The target is nucleoside 2-deoxyribosyltransferase from Campylobacterales.

Target sequence: MPTGYSFKKNEVFIGMQFKDMDDIYEVLKKSCEENGLNATRVDELVNAGSIIDDIEKLIEEAEFIIIDLSHSNPNVYYELGYAFGAENRAEDILLLAKEGTELHFDVKHRRVLFYKDAYDLQKQLKAKLPKFIEDGRK

Starting nanobody, numbered sequentially along the chain: QVQLVESGGGLVRTGGSLRLSCAASGSDVDIVIAKWYRQAPGLQREWIATITRSGRTEYASSVEGRFTGSRENEETVYLYLNNLEPEDTAVYYCEVFIYDTMDIYWGQGTQVTVSS

Predicted starting complex, target first:
Amino acid sequence: MPTGYSFKKNEVFIGMQFKDMDDIYEVLKKSCEENGLNATRVDELVNAGSIIDDIEKLIEEAEFIIIDLSHSNPNVYYELGYAFGAENRAEDILLLAKEGTELHFDVKHRRVLFYKDAYDLQKQLKAKLPKFIEDGRK
Amino acid sequence: QVQLVESGGGLVRTGGSLRLSCAASGSDVDIVIAKWYRQAPGLQREWIATITRSGRTEYASSVEGRFTGSRENEETVYLYLNNLEPEDTAVYYCEVFIYDTMDIYWGQGTQVTVSS
Repeated sequence: MPTGYSFKKNEVFIGMQFKDMDDIYEVLKKSCEENGLNATRVDELVNAGSIIDDIEKLIEEAEFIIIDLSHSNPNVYYELGYAFGAENRAEDILLLAKEGTELHFDVKHRRVLFYKDAYDLQKQLKAKLPKFIEDGRK
Repeated sequence: QVQLVESGGGLVRTGGSLRLSCAASGSDVDIVIAKWYRQAPGLQREWIATITRSGRTEYASSVEGRFTGSRENEETVYLYLNNLEPEDTAVYYCEVFIYDTMDIYWGQGTQVTVSS
């Protein structure tokens, strides 16, 4: 078991573009906090190590992963691909996008939560995040 | 193309203060993580501070309480050096991570010299 995997309970990795997304990130942090989760984005890192290795470690160790695909940022898609490469993570990954986002081919078959704005996202997460957590813990 | 320039170094007496600047130029630059290092003559480069876009800061014990880092905006980070001592004499470097390029950039360094 220890050689297979261990994760930090209640830890959530947030993968998203930084520019123009501050309001979305605040909603994600608050929604996670309201459900007893601690959300971490790359800019929460203060370690002196390699930043790429730190990102991969965050993804590997997080109990849940939330990826926002709104801007077709290739680095967000890298984080998503890394997360899906991790063993048995499909039920632990929540995909988000602003309405109107054109999704990459590789994710078109996956369930994506589309939201209009930060207020709409807050409402949807209040309704849906508890179930996502429950499903990932089964 | 991202270019990174440190500035603000110079000659100062013991007990003095300086403000170092680390400025990135290029379109759509957003510094996500900035780290400050210094290299004194004959020594290895030493990490001294980390400042993140989210407002997190960490400092090496050698400078904690005397140095303060801040993020001015998407393109610029400062390091305030207070109560300087001759042992702080070094070339100071900033290293920045820009998420959209997934790359790390270094400046050329700025010399700080503290005289007794």

All structures and binding effects described here are computed predictions, not measurements.

## Candidate 1: position 35

Applied to this binder, lysine 35 to phenylalanine in CDR1 is predicted to be detrimental to binding. Lys35 hydrogen bonds to the backbone of target Asn47 and Gly49, and the mutant cannot be placed reliably. A phenyl ring has no donor for that loop, which probably explains the loss. The starting design stays.

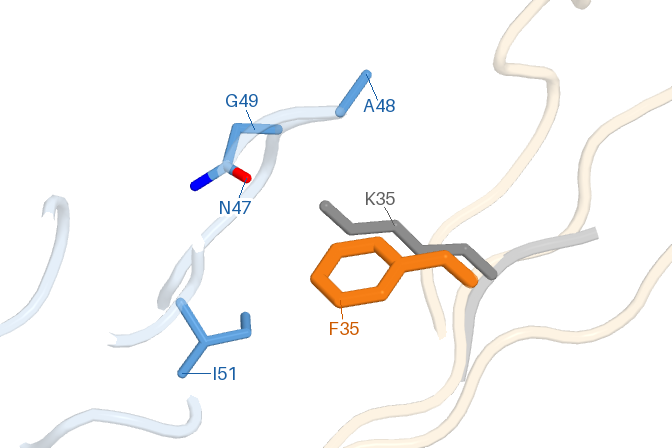
Lysine 35 (gray) to phenylalanine (orange), with target Asn47, Ala48, Gly49 and Ile51 in blue. Only one of the repeated predictions is pictured each time, with dashes for its possible hydrogen bonds; the description keeps to bonds found in a majority of the models.

## Candidate 2: positions 56 and 58

Following arginine 56 to lysine and glutamate 58 to asparagine, both in CDR2, the modelled complex is more stable. Lys56 keeps the arginine's packing against target Val46 but gives up its contacts with target Glu44, including a salt bridge. Asn58 also stays against Val46 and adds a hydrogen bond to its backbone, while binder Met102 gains contact with target Tyr78.

An amide can donate to a backbone carbonyl where a carboxylate cannot, which may outweigh the lost salt bridge, though neither mutation is tested alone. Both are carried forward.

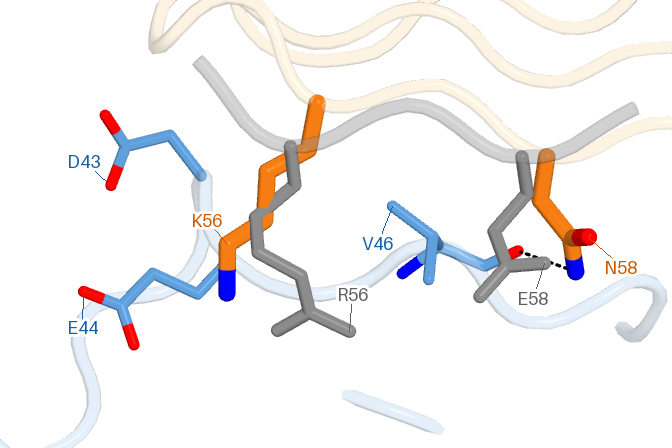
Arginine 56 to lysine and glutamate 58 to asparagine, beside target Asp43, Glu44 and Val46.

## Candidate 3: positions 33 and 56

When introduced into the best design so far, isoleucine 33 to methionine in CDR1 and lysine 56 to phenylalanine greatly impair predicted binding. Ile33 rests on target Ile51 and Lys56 on target Val46, and no dependable complex emerges once they are replaced. Either the lost branching or the bulky ring could spoil the fit. Neither is kept.

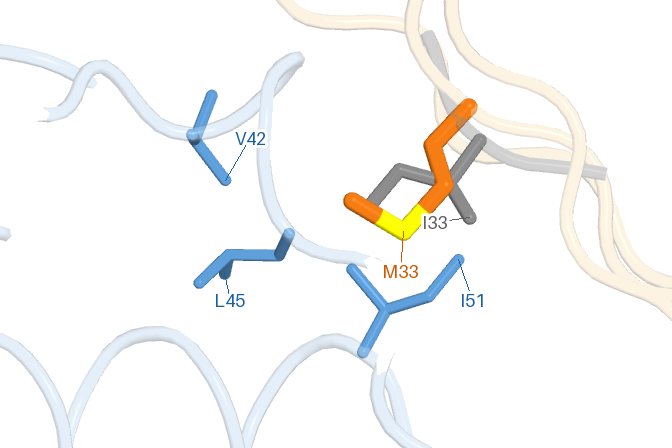
Isoleucine 33 to methionine, with target Val42, Leu45 and Ile51.

## Candidate 4: positions 54 and 56

Introducing serine 54 to aspartate and lysine 56 to isoleucine into CDR2 sharply lowers the expected affinity. Ser54 hydrogen bonds to the backbone of target Asp43, Lys56 lies against target Val46, and the mutant's placement is uncertain. An aspartate near target Asp43 and Glu44 plausibly meets repulsion, but the isoleucine may contribute. Both are dropped.

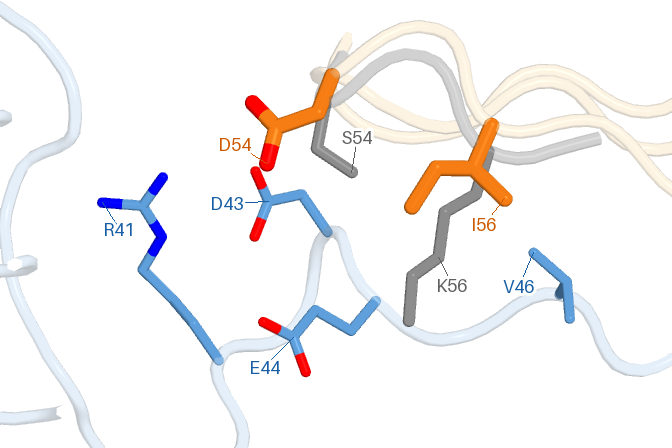
Serine 54 to aspartate and lysine 56 to isoleucine, laid onto the earlier design's pose beside target Arg41, Asp43, Glu44 and Val46.

## Candidate 5: position 52

Threonine 52 to glycine in CDR2 is predicted to benefit binding. The threonine packs against target Asp43 and hydrogen bonds to its backbone, whereas glycine only grazes Asp43 and Val46. Binder Ile33 gains contact with Asp43. These contacts do not readily explain the gain, though removing the side chain may let neighbouring residues settle better. Gly52 is carried forward.

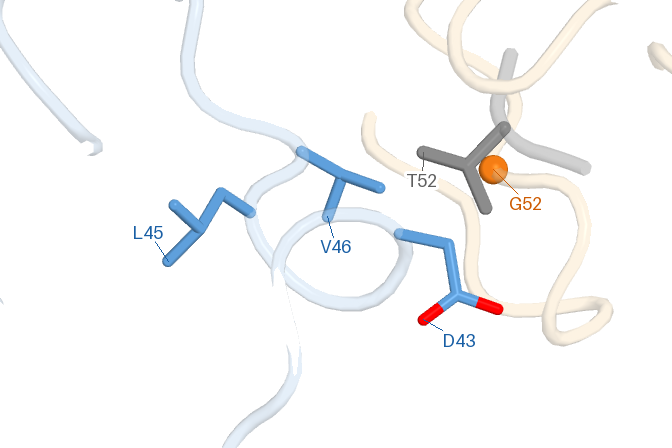
Threonine 52 to glycine, with target Asp43, Leu45 and Val46.

## Candidate 6: positions 30 and 53

Following aspartate 30 to serine in CDR1 and arginine 53 to lysine in CDR2, the complex is predicted to be less stable. Position 30 loses only a glancing contact with target Phe18 and Lys19. Lys53 still packs against target Phe18 and Asp43 but lacks the arginine's salt bridge to target Asp22. Binder Asp100 also trades a hydrogen bond with target Asn73 for one with Asn75.

The lost salt bridge is a plausible cause, even though Arg53 sits near the like charge of target Arg41. The pair is discarded.

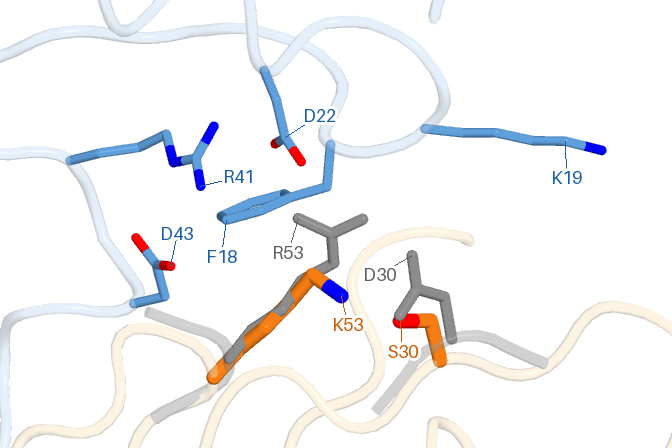
Arginine 53 to lysine and aspartate 30 to serine, with target Phe18, Lys19, Asp22, Arg41 and Asp43.

## Candidate 7: positions 35 and 99

Introduced together, lysine 35 to arginine and tyrosine 99 to serine in CDR3 severely impair modelled binding. Lys35 hydrogen bonds to the target backbone from Asn47 to Gly49. Tyr99 lies among target Phe18, Val42, Asn75, Val76 and Glu79, hydrogen bonding to the last. The mutant finds no convincing binding mode, perhaps because serine cannot fill the ring's space or arginine fits the loop poorly. Neither is retained.

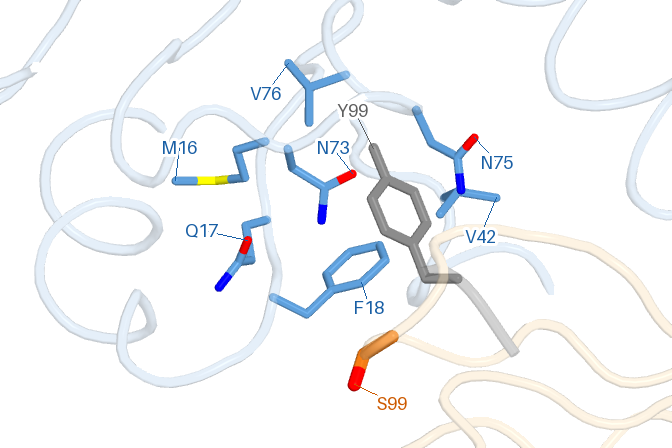
Tyrosine 99 to serine, with target residues including Phe18, Val42, Asn75 and Val76.

## Candidate 8: position 54

Introducing serine 54 to tyrosine greatly lowers predicted affinity. Ser54 sits against target Asp43, hydrogen bonding through both its backbone and its side chain, and the mutant cannot be positioned with confidence. This single mutation suggests that the site needs a small side chain with its hydroxyl close to the backbone. Serine stays.

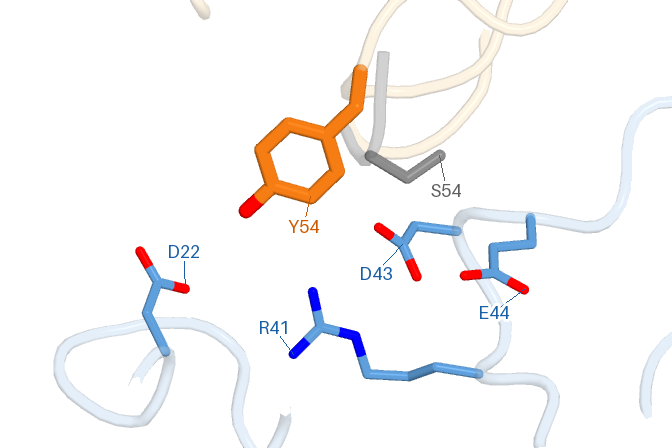
Serine 54 to tyrosine, with target Asp22, Arg41, Asp43 and Glu44.

## Candidate 9: positions 32 and 100

Valine 32 to isoleucine in CDR1, with aspartate 100 to glutamate in CDR3, is predicted to be roughly neutral for binding. Ile32 meets target Phe18 and Asp43 as valine does. Position 100 exchanges a hydrogen bond to target Asn73 for one from its own backbone to Asn75, and binder Tyr99 loses contact with target Val42. These small shifts appear to balance, and the best design so far is unchanged.

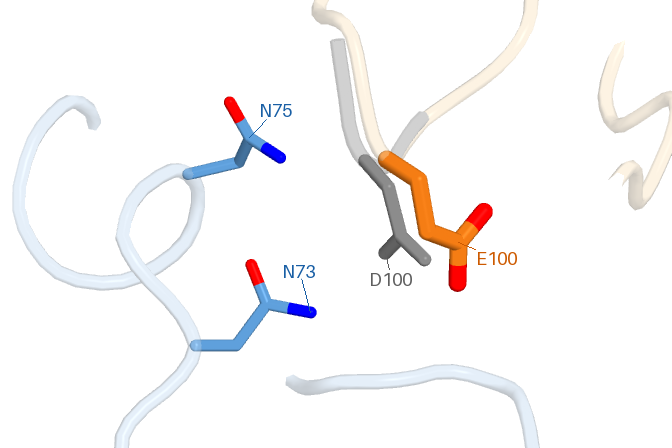
Aspartate 100 to glutamate, with target Asn73 and Asn75.

## Candidate 10: positions 50 and 104

Following threonine 50 to leucine in CDR2 and isoleucine 104 to serine in CDR3, the computed complex is far less stable. Thr50 packs against target Val46 and hydrogen bonds to the Asn47 backbone, while Ile104 has no consistent target contact. The mutant's geometry is unresolved. Leucine cannot make the threonine's hydrogen bond, but serine could also disturb CDR3 indirectly. Both are dropped.

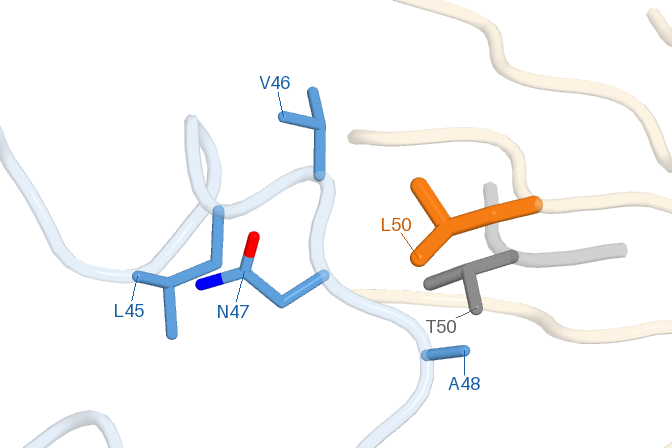
Threonine 50 to leucine, with target Leu45, Val46, Asn47 and Ala48.

## Candidate 11: positions 56 and 99

When introduced into this binder, lysine 56 to arginine and tyrosine 99 to leucine are expected to impair binding heavily. Lys56 now rests on target Glu44 and Val46, Tyr99 reaches from target Phe18 to Glu79, and the mutant yields no trustworthy arrangement. Because the starting design accommodates Arg56, suspicion falls on losing the tyrosine's ring and hydroxyl, although that change is not isolated. Neither mutation is kept.

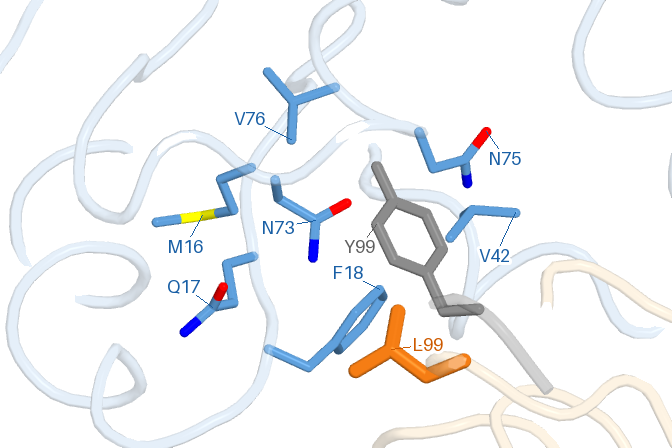
Tyrosine 99 to leucine, laid onto the earlier design's pose near target Phe18, Val42, Asn75 and Val76.

## Candidate 12: positions 51 and 58

Introducing isoleucine 51 to valine and asparagine 58 to valine into CDR2 lowers computed affinity by a large margin. Position 51 loses a faint contact with target Val46. Val58 packs against target Val46 and Asn47 but cannot make the asparagine's hydrogen bond. Binder Thr50 gains packing with Asn47, while binder Ser54 loses its hold on target Asp43. Extra packing seems a poor substitute for hydrogen bonds along this stretch, and the pair is set aside.

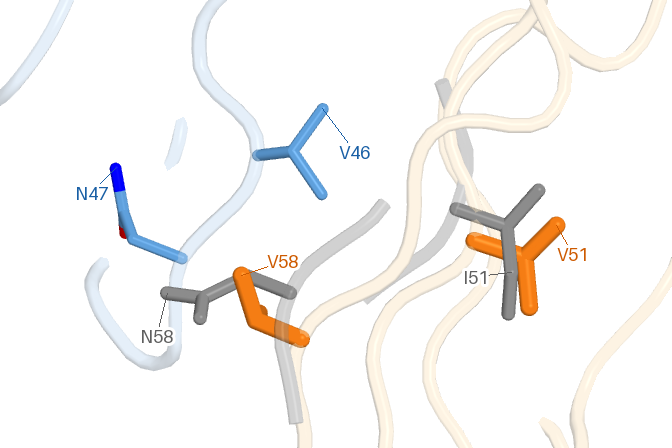
Asparagine 58 to valine and isoleucine 51 to valine, with target Val46 and Asn47.

## Candidate 13: positions 30 and 102

Applied together, aspartate 30 to serine and methionine 102 to tyrosine in CDR3 are predicted to be highly beneficial for binding. Met102 packs against target Asn75, whereas Tyr102 extends along that helix to Tyr78 and Glu79 and hydrogen bonds to Glu79. Ser30 makes no lasting target contact.

Elsewhere, binder Val32 and Ile33 gain contact with target Val42, and binder Lys35 with target Ala48. Binder Ile33, Tyr99 and Asp100 lose contacts with target Asp43, Val42 and Asn73, respectively. The tyrosine's broader reach is the likelier source of the gain, but a contribution from Ser30 cannot be excluded. Both are carried forward.

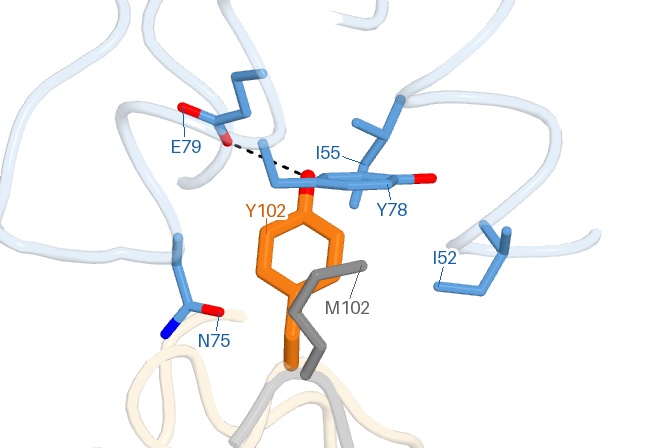
Methionine 102 to tyrosine, with target Ile52, Ile55, Asn75, Tyr78 and Glu79.

## Candidate 14: positions 54 and 97

Following serine 54 to glutamine and phenylalanine 97 to tyrosine in CDR3, the predicted complex is much less stable. Ser54 hydrogen bonds with target Asp43, and Phe97 occupies a hydrophobic patch of target Val42, Ile51, Ile52 and Ile55. The mutant has no well-defined placement. Glutamine may be too long, or the added hydroxyl costly to bury. Neither is retained.

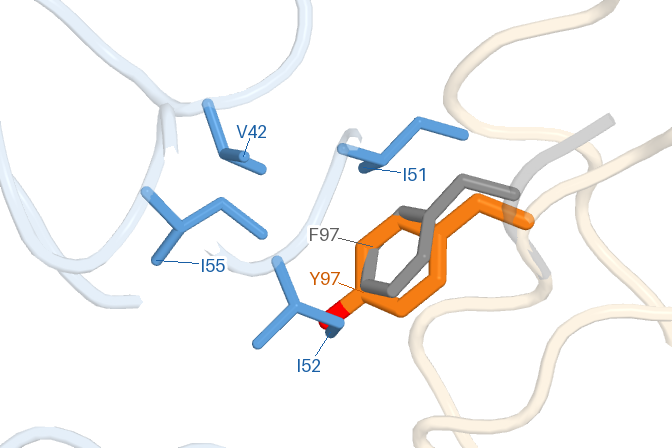
Phenylalanine 97 to tyrosine, with target Val42, Ile51, Ile52 and Ile55.

## Candidate 15: position 32

Introduced alone, valine 32 to isoleucine has essentially no effect on predicted binding. Both side chains contact target Phe18, Val42 and Asp43, so the extra carbon appears tolerated without adding anything. Valine stays.

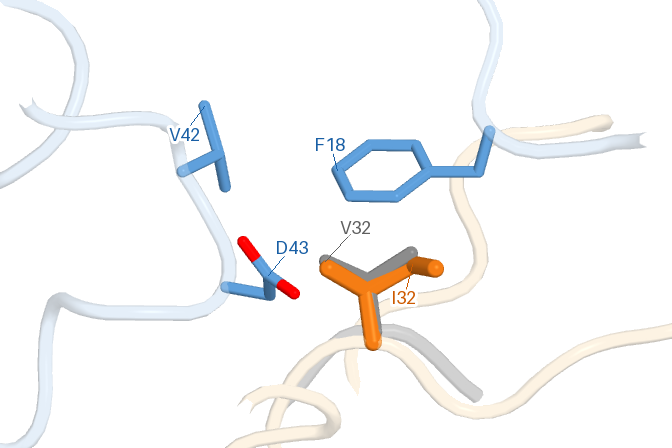
Valine 32 to isoleucine, with target Phe18, Val42 and Asp43.

## Candidate 16: position 33

Introducing isoleucine 33 to glycine greatly lowers modelled affinity. Ile33 packs against target Val42 and Ile51, while glycine only brushes Ile51. Binder Lys35 loses packing with target Ala48 and Ile51, and binder Ser54 loses a hydrogen bond to target Asp43. New polar contacts, from binder Lys35 to target Asn47 and from binder Arg53 to Asp43, apparently cannot replace the hydrophobic bulk. Isoleucine stays.

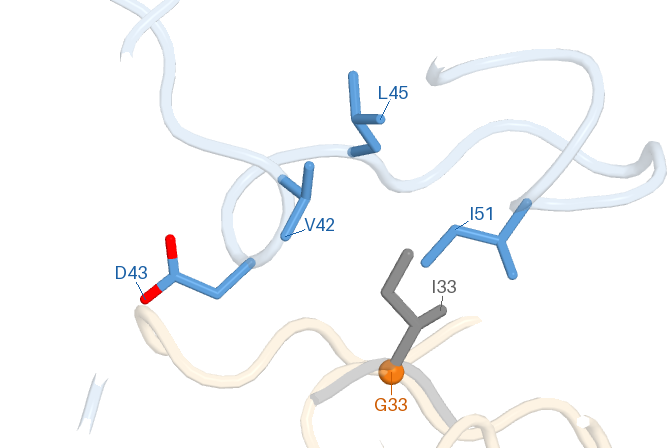
Isoleucine 33 to glycine, with target Val42, Asp43, Leu45 and Ile51.

## What this target wants

Candidate 13 is the best design overall, with a confidently modelled interface and far better predicted binding than the start. It carries aspartate 30 to serine, threonine 52 to glycine, arginine 56 to lysine, glutamate 58 to asparagine and methionine 102 to tyrosine.

Final sequence: QVQLVESGGGLVRTGGSLRLSCAASGSDVSIVIAKWYRQAPGLQREWIATIGRSGKTNYASSVEGRFTGSRENEETVYLYLNNLEPEDTAVYYCEVFIYDTYDIYWGQGTQVTVSS

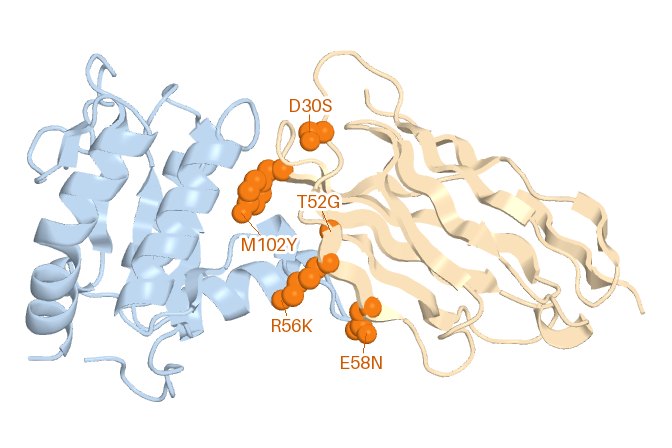
The final complex, with the target pale blue, the binder pale orange and side chains that differ from the start as orange spheres.

The predictions favor hydrophobic side chains at binder Ile33 and Phe97, covering the patch around target Val42 and Ile51, and tyrosines at binder positions 99 and 102, which pack along the target helix and hydrogen bond to its Glu79. Along the target backbone from Asp43 to Gly49, they favor hydrogen bond donors: binder Lys35, Thr50, Ser54 and Asn58. They also favor glycine over threonine at binder position 52, and keeping Arg53 opposite target Asp22. Binder position 32 accepts valine or isoleucine.

The clearest binder changes to avoid, each tested alone, are glycine at 33, phenylalanine at 35 and tyrosine at 54. Paired mutations argue more tentatively against aspartate or glutamine at 54, hydrophobic replacements at 50, 56 and 58, a hydroxyl on the ring at 97, and loss of the aromatic side chain at 99.